Mutating a nanobody against 4'-phosphopantetheinyl transferase

The starting design is a 119-residue nanobody that sits against 4'-phosphopantetheinyl transferase using all three CDR loops and part of its framework.

Target sequence: MAHHPSFTELPTELPVTLILADTSAEAAWAREDDSVLTEQERNYAKEFDAEAAATWSAGRVVLRHVLGAHLDQDPAAIEIRLDSAGKPRHDECEFSVSRSRRLVLVSVSEDPVGLDVEAIPEREVALEAWQLLHERERAELEALPDDAFAAGFVRVWARTEAFLKALSTGLARDPGLDYIGAWPEPHSPHPDVDIHDGHSAAIPFTRRPHRHTTERIPRRSSAAADMYP

Starting nanobody: EVQLVESGGGLVQPGGSLRLSCAASGFFFVRYDMSWVRQAPGKGLEWVATISSLGQYKDYVDSVKGRFTISRDNAKKSLYLQMNSLRAEDTAVYYCAKLNSDDYYLDSRGQGTLVTVSS

Modelled complex:
């Protein structure tokens, strides 16, 4: 199950398991014990210096343990593959991963699921990126008090990113194409998750194929390509 | 197609400064965390700095803290590295890199720009 001591299961109304891991203090075990990684993953990590390798490896160790607990399988035996949009996949479950600083957030479900976690930016950064949102969202955010603007912006942003990740549209889909909304709605398809850390996080309902999901950017580093046969 | 084009490298004396730039295209730049990585001759890639997609936070390898500053301009789809107090050990090819948001790996990098720090 997903009850590893270093994981925190977050509450949700969705048929989704949400796991938060802090890789800072607990990354000692994730950074020191990479036995769950495949040889290809270890070889990928070795192309970097020790700190960069440890940083990447800790996140992958967390993911493998979360999936292992969910699937009741050896984390080392889990087969993670990239789809055509570059999203990691498993044959027996749907999952999404998002990282913010030391935090790794994983959602696991039987249905397509997205996930995004974002730190609240400085107001000037939010104003710059706000122009990229759907016109209706821009108007909704403009109606907020000045001191709520950055938090409102990142709420929309996290919802939009999570939605796009669930659609598996890859890198190309314009975040301004779809109206997601700035307000908590009683039946929102993109509910927020409270992680109490100056962050906004969202989990979309994305079971229904979207009409504009065909754009893709199939990109990878040479090392990453070798890691995913 | 993702394209990352670095510029601003060159020859500089120890103690000097350079500002690297990276022009990004072929993806929605603001959606992705970005990094600078470097490779000295005969060595593996060394992570130098990462900046979050909206610029909320920045991280650096210890050897460059206080000397290097990563920044981004999302409207111009550009990434920057201000390098001050350069040292001989900073000599490397510097690459702009895009991080995969689903998998925590460098999924794209440019062709690099050479920085040589020599007397």
């Amino acid at each position: 199950m997903a009850h590893h001591p270093s994981f925190t299961e977050l509450p949700t109304e969705l048929p989704v398991t949400l796991i938060l891991a802090d890789t800072s203090a607990e990354a000692a075990w994730a950074r020191e014990d990479d036995s769950v990684l495949t040889e290809q993953e270890r070889n990928y990590a070795k192309e970097f210096d020790a700190e960069a390798a440890a940083t990447w490896s800790a996140g992958r160790v967390v993911l493998r343990h979360v999936l292992g607990a969910h699937l009741d399988q050896d984390p080392a035996a889990i087969e993670i593959r990239l789809d055509s949009a570059g999203k990691p996949r498993h044959d027996e479950c749907e999952f999404s991963v998002s990282r913010s600083r030391r935090l790794v957030l994983v959602s696991v479900s039987e249905d397509p699921v997205g996930l995004d976690v974002e730190a609240i930016p400085e107001r000037e950064v939010a104003l710059e990126a706000w122009q990229l949102l759907h016109e209706r969202e821009r108007a909704e955010l403009e109606a907020l008090p000045d001191d709520a603007f950055a938090a409102g912006f990142v709420r929309v942003w996290a919802r939009t990113e999570a939605f796009l990740k669930a659609l598996s549209t890859g890198l190309a889909r314009d975040p301004g194409l779809d109206y997601i909304g700035a307000w908590p709605e009683p039946h929102s398809p993109h509910p927020d998750v409270d992680i109490h850390d100056g962050h906004s996080a969202a989990i979309p309902f994305t079971r229904r194929p979207h009409r504009h999901t065909t754009e893709r950017i199939p990109r990878r580093s040479s090392a990453a390509a070798d890691m995913y046969p | 197609e993702v394209q990352l084009v670095e510029s601003g490298g060159g020859l500089v004396q120890p103690g000097g400064s350079l500002r690297l730039s990276c022009a990004a295209s072929g993806f929605f730049f603001v959606r992705y965390d970005m990094s600078w990585v470097r490779q000295a001759p005969g060595k593996g890639l060394e992570w130098v700095a990462t900046i979050s997609s909206l610029g909320q936070y920045k991280d650096y390898v210890d050897s460059v803290k206080g000397r290097f500053t990563i920044s981004r301009d999302n409207a111009k789809k550009s990434l920057y590295l201000q390098m001050n107090s350069l040292r001989a050990e900073d000599t490397a090819v510097y690459y702009c890199a895009k991080l995969n948001s689903d998998d925590y790996y460098l999924d794209s990098r440019g062709q690099g720009t050479l920085v040589t720090v020599s007397s």

Residues are numbered sequentially along each chain, with no antibody numbering scheme. CDR1 lays aromatic side chains along the target's L171–P175 loop, CDR2 rests against its F153 and W157, and CDR3 reaches a surface that includes its Y44, W56, P88 and K165. Every structure and binding outcome here is a computed prediction, not a measurement. Each variant is made from, and compared with, the best design so far, called the parent.

1. How does G26F alter the interaction with the target? It is predicted to leave it about the same. The binder's G26, in CDR1, makes no lasting contact with the target, and neither does the phenylalanine that replaces it. A large ring presumably has little to offer without a surface to lie against. The parent stays.

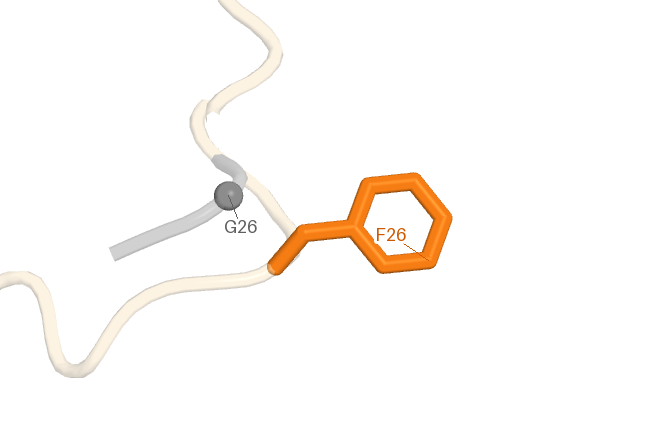
G26F, with no target residue near enough to draw; close-ups show the old side chain in gray, the new one in orange and target residues in blue. Each close-up shows one of several predicted models, with close polar atoms joined by dashes; the description keeps to bonds found in a majority of the models.

2. Does D102E weaken binding? No, it strengthens predicted binding. In CDR3, the aspartate touches the target's P88 and forms a salt bridge with K165. Glutamate stays against both, moves its salt bridge to the target's K87, and hydrogen bonds to S96 and the backbone of V97. One extra methylene seems to bring the same charge within reach of more partners. This variant becomes the parent.

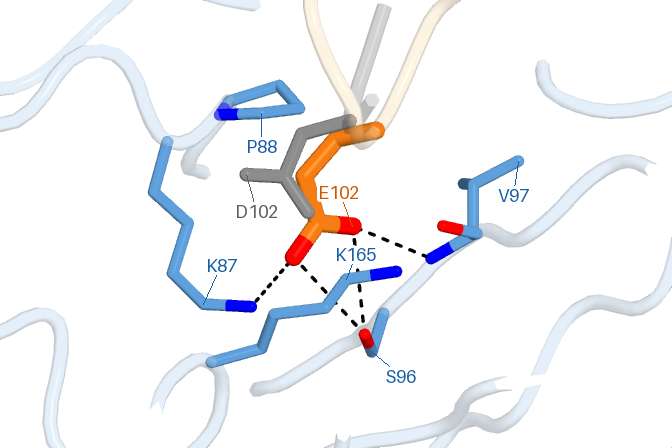
D102E among target residues K87, P88, S96, V97 and K165.

3. What consequence does L54E have for binding? Predicted binding becomes much weaker. The CDR2 leucine nestles against the target's F153 and W157, while the glutamate variant cannot be placed reliably, so its contacts are unknown. The likely problem is the cost of stripping water from a charge to press it against two aromatic rings. Leucine stays.

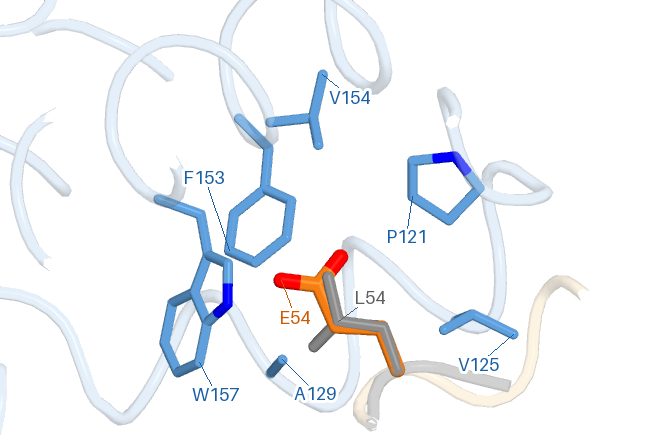
L54E laid onto the parent's pose, near target residues including F153, V154 and W157.

4. How does Y105K change the interaction? The modelled interaction is enhanced. In the parent, this CDR3 tyrosine touches only the target's Y44, whereas lysine lies against both Y44 and W56. A flexible chain with a positive tip can suit aromatic faces, which may explain the gain. Nearby, the binder's Y104 adds contacts with target S98 and R99, although binder D103 loses its salt bridge to target R60 and binder E102 packs less closely against target K87. Y105K joins D102E in the parent.

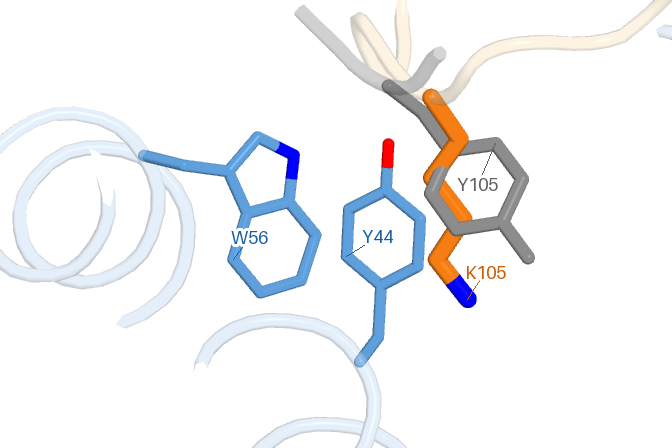
Y105K beside the target's Y44 and W56.

5. Does L99P weaken binding? Yes, predicted binding falls sharply. Neither residue at this CDR3 position holds a steady target contact, so the effect is probably indirect: proline restricts the backbone and may reshape the loop. Consistent with that, the binder's S101 loses its backbone hydrogen bond to target K165, and its Y104 comes away from target S98, even as its D103 regains the salt bridge to target R60. The mutation is dropped.

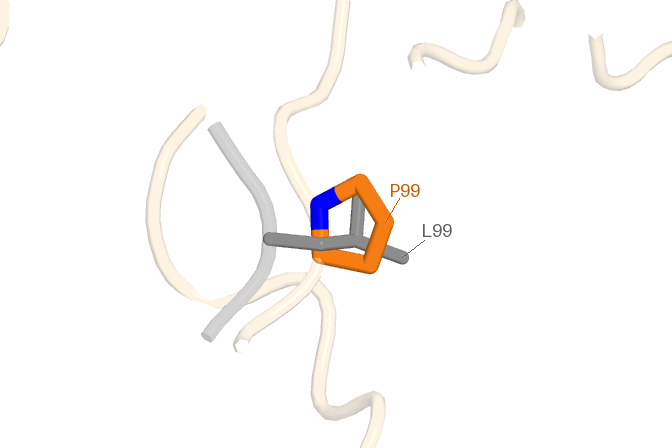
L99P, with no target residue close enough to show.

6. What does E102M do to binding? Binding is predicted to become weaker. Methionine touches the target's G86, K87 and K165 but cannot reproduce glutamate's salt bridge and hydrogen bonds, a plausible reason for the loss. CDR1 contacts change too: the binder's F27 leaves target L171, and its R31 trades packing against target E161 and L164 for contact with L171. The parent keeps glutamate.

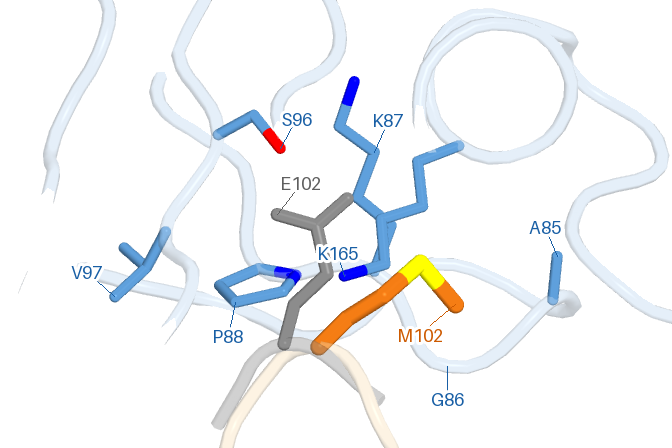
E102M with nearby target residues, including G86, K87, S96 and K165.

7. How does K105R affect the interaction? The computed interaction is essentially unaltered. Arginine lies against the target's Y44 and W56 just as lysine does. It also brings its positive charge near the target's R60, with no evident net penalty. Either long, basic side chain appears to suit this aromatic pair, and lysine is retained.

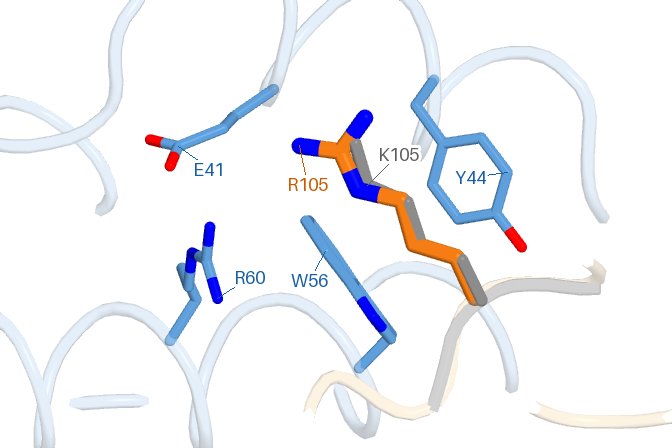
K105R with the target's E41, Y44, W56 and R60.

8. Is binding weakened by D103L? Yes, the prediction is far worse. This CDR3 position keeps its backbone hydrogen bond to the target's W56, and leucine adds packing against target L82 and P88. However, the binder's S101, E102 and Y104 each lose a contact, with target K165, S96 and S98 respectively. Accommodating leucine may unsettle its neighbors, and removing a negative charge near target R60 could also matter. Aspartate stays.

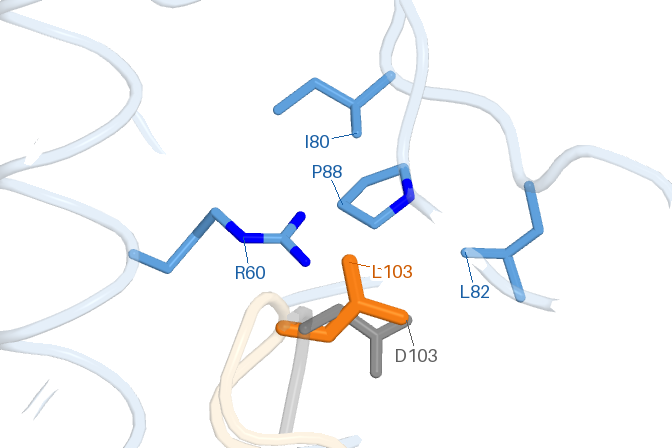
D103L near the target's R60, I80, L82 and P88.

9. What consequence does K58P have? Very little, as predicted binding is about unchanged. The CDR2 lysine only grazes the target's R101, and proline makes no persistent contact. The binder's Q56 loses its hydrogen bond to target E118 and its packing against A119, which suggests those contacts contribute little. The parent is kept.

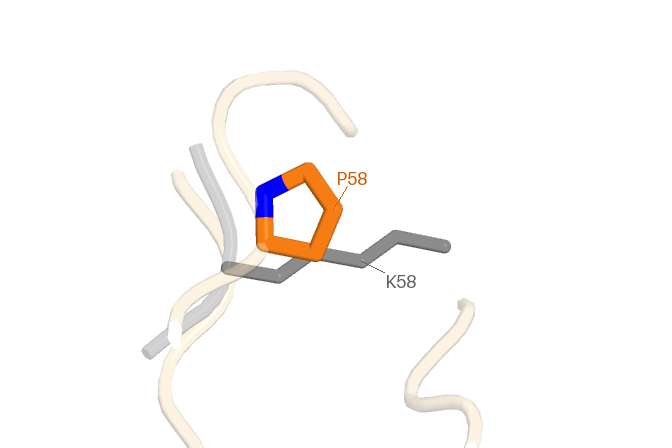
K58P, with no target residue within drawing range.

10. How does F28H alter the interaction? In the model, its strength hardly moves. The CDR1 phenylalanine lies along the target's A172, R173, D174 and P175, while the smaller, more polar histidine touches only A172. The contacts do not explain why so much packing can go at so little cost. Phenylalanine remains.

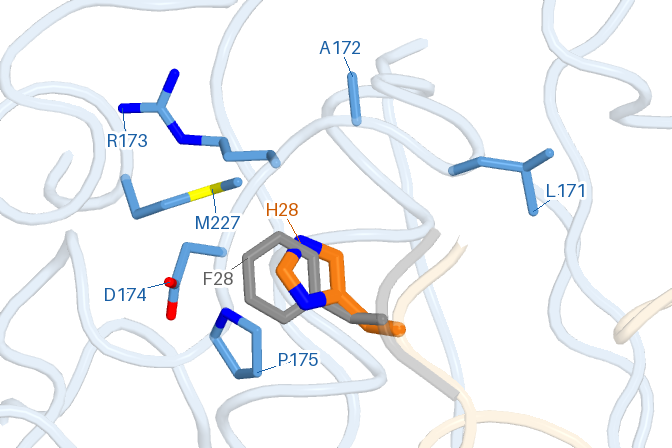
F28H beside target residues L171 through P175 and M227.

11. Does Q56I weaken binding? No, predicted binding looks unaffected. The CDR2 glutamine hydrogen bonds to the target's E118 and the backbone of A119. Isoleucine gives up those bonds but still rests against target A119 and P121. As K58P also suggests, the polar contacts here seem dispensable, perhaps because water can satisfy the same groups. The parent stays as it is.

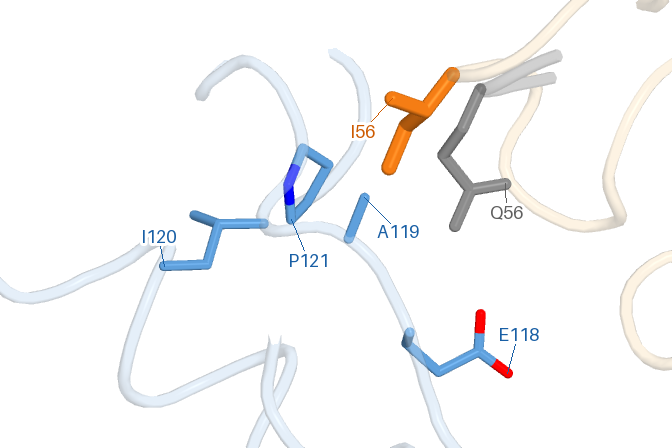
Q56I alongside the target's E118, A119, I120 and P121.

12. What effect does K105L have on binding? Binding is expected to weaken. Leucine touches the same target residues as lysine, Y44 and W56, and the binder's E102 even gains a salt bridge to target K165. Since lysine and arginine fare alike while tyrosine and leucine trail lysine, positive charge beside the rings probably adds something that packing alone does not. Lysine is kept.

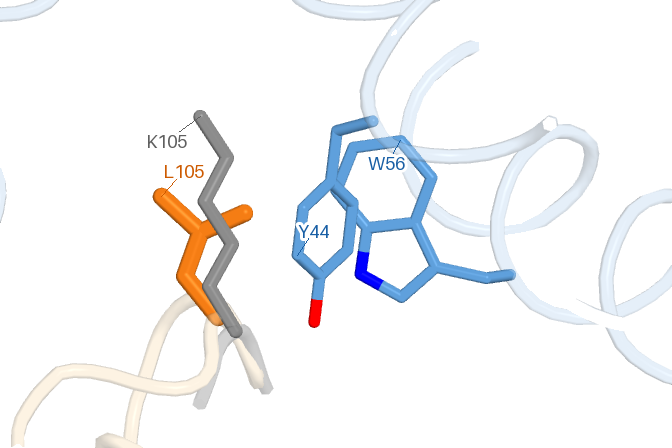
K105L next to target residues Y44 and W56.

13. How does Y104F change the interaction? It leaves the predicted interaction much as it was. The CDR3 tyrosine sits against the target's S98 and R99 and hydrogen bonds to the R99 backbone. Phenylalanine loses that bond, keeps the packing and also touches target V97. The ring seems sufficient without its hydroxyl, but the mutation is not carried forward.

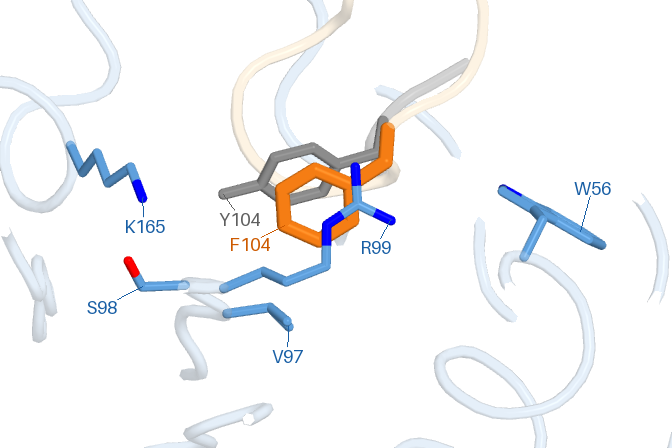
Y104F with the target's W56, V97, S98, R99 and K165.

14. Does E102L weaken binding? Yes, computed binding is far weaker. Leucine contacts the target's G86, K87, K165 and L171, but glutamate's salt bridge and hydrogen bonds are gone. As with methionine, the binder's F27 and R31 lose packing they had in the parent. A branched, greasy side chain appears poorly matched to a site flanked by lysines. The variant is set aside.

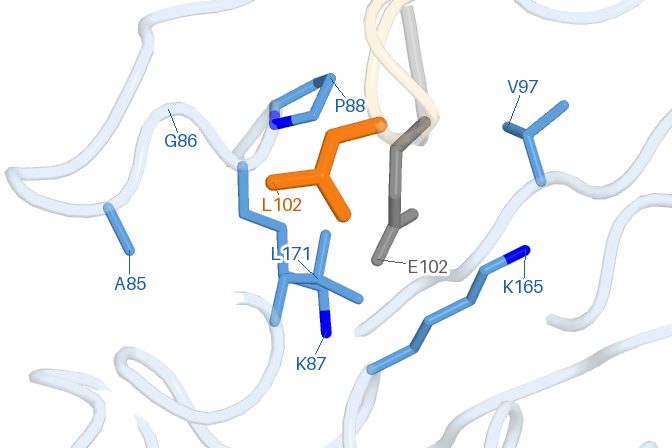
E102L among target residues including G86, K87, K165 and L171.

15. What does E102A mean for binding? Predicted binding becomes weaker. Alanine touches only the target's K87 and makes none of glutamate's polar contacts. The binder's F27 and R31 again lose packing, although its R31 and Y32 gain hydrogen bonds to the backbone of target L171. Because even a small replacement hurts, the missing carboxylate is a likelier common cause than crowding. Glutamate stays.

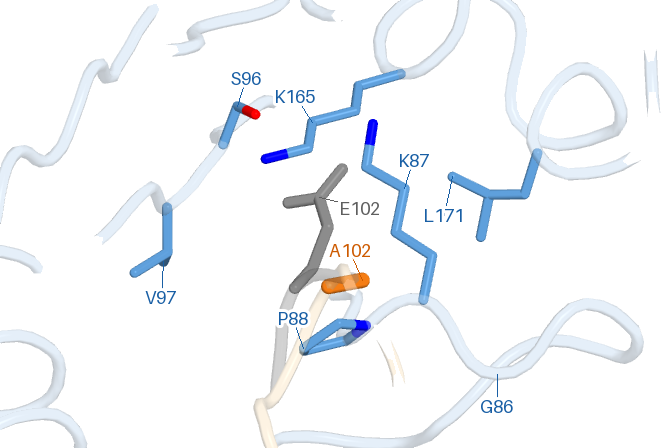
E102A with surrounding target residues, including K87, P88, S96 and K165.

The best design carries D102E and Y105K. It is predicted to bind far better than the starting nanobody, and its interface is modelled with confidence.

Final sequence: EVQLVESGGGLVQPGGSLRLSCAASGFFFVRYDMSWVRQAPGKGLEWVATISSLGQYKDYVDSVKGRFTISRDNAKKSLYLQMNSLRAEDTAVYYCAKLNSEDYKLDSRGQGTLVTVSS

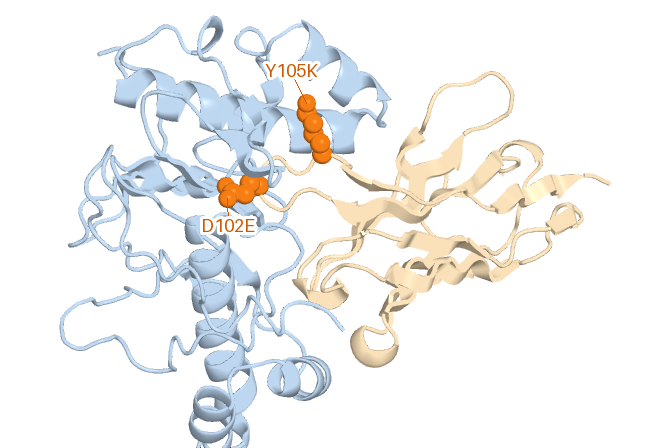
The final complex, with the target in pale blue, the binder in pale orange and the binder's E102 and K105 side chains as orange spheres.

For this target, the predictions favor well-placed charges in CDR3. Binder position 102 does best with glutamate, which reaches the target's K87, S96 and V97 while lying against K165. Binder position 105 prefers lysine or arginine against target Y44 and W56. In CDR2, the predictions favor keeping hydrophobic L54 against target F153 and W157. The binder's positions 26, 28, 56, 58 and 104 each tolerate the one replacement tried, without gaining from it.

The changes to avoid in the binder, going by these predictions, are a negative charge at 54, nonpolar side chains at 102, leucine in place of D103 or K105, and proline at 99. That last position has no steady target contact, so preserving the shape of CDR3 may matter as much as choosing the side chains it presents.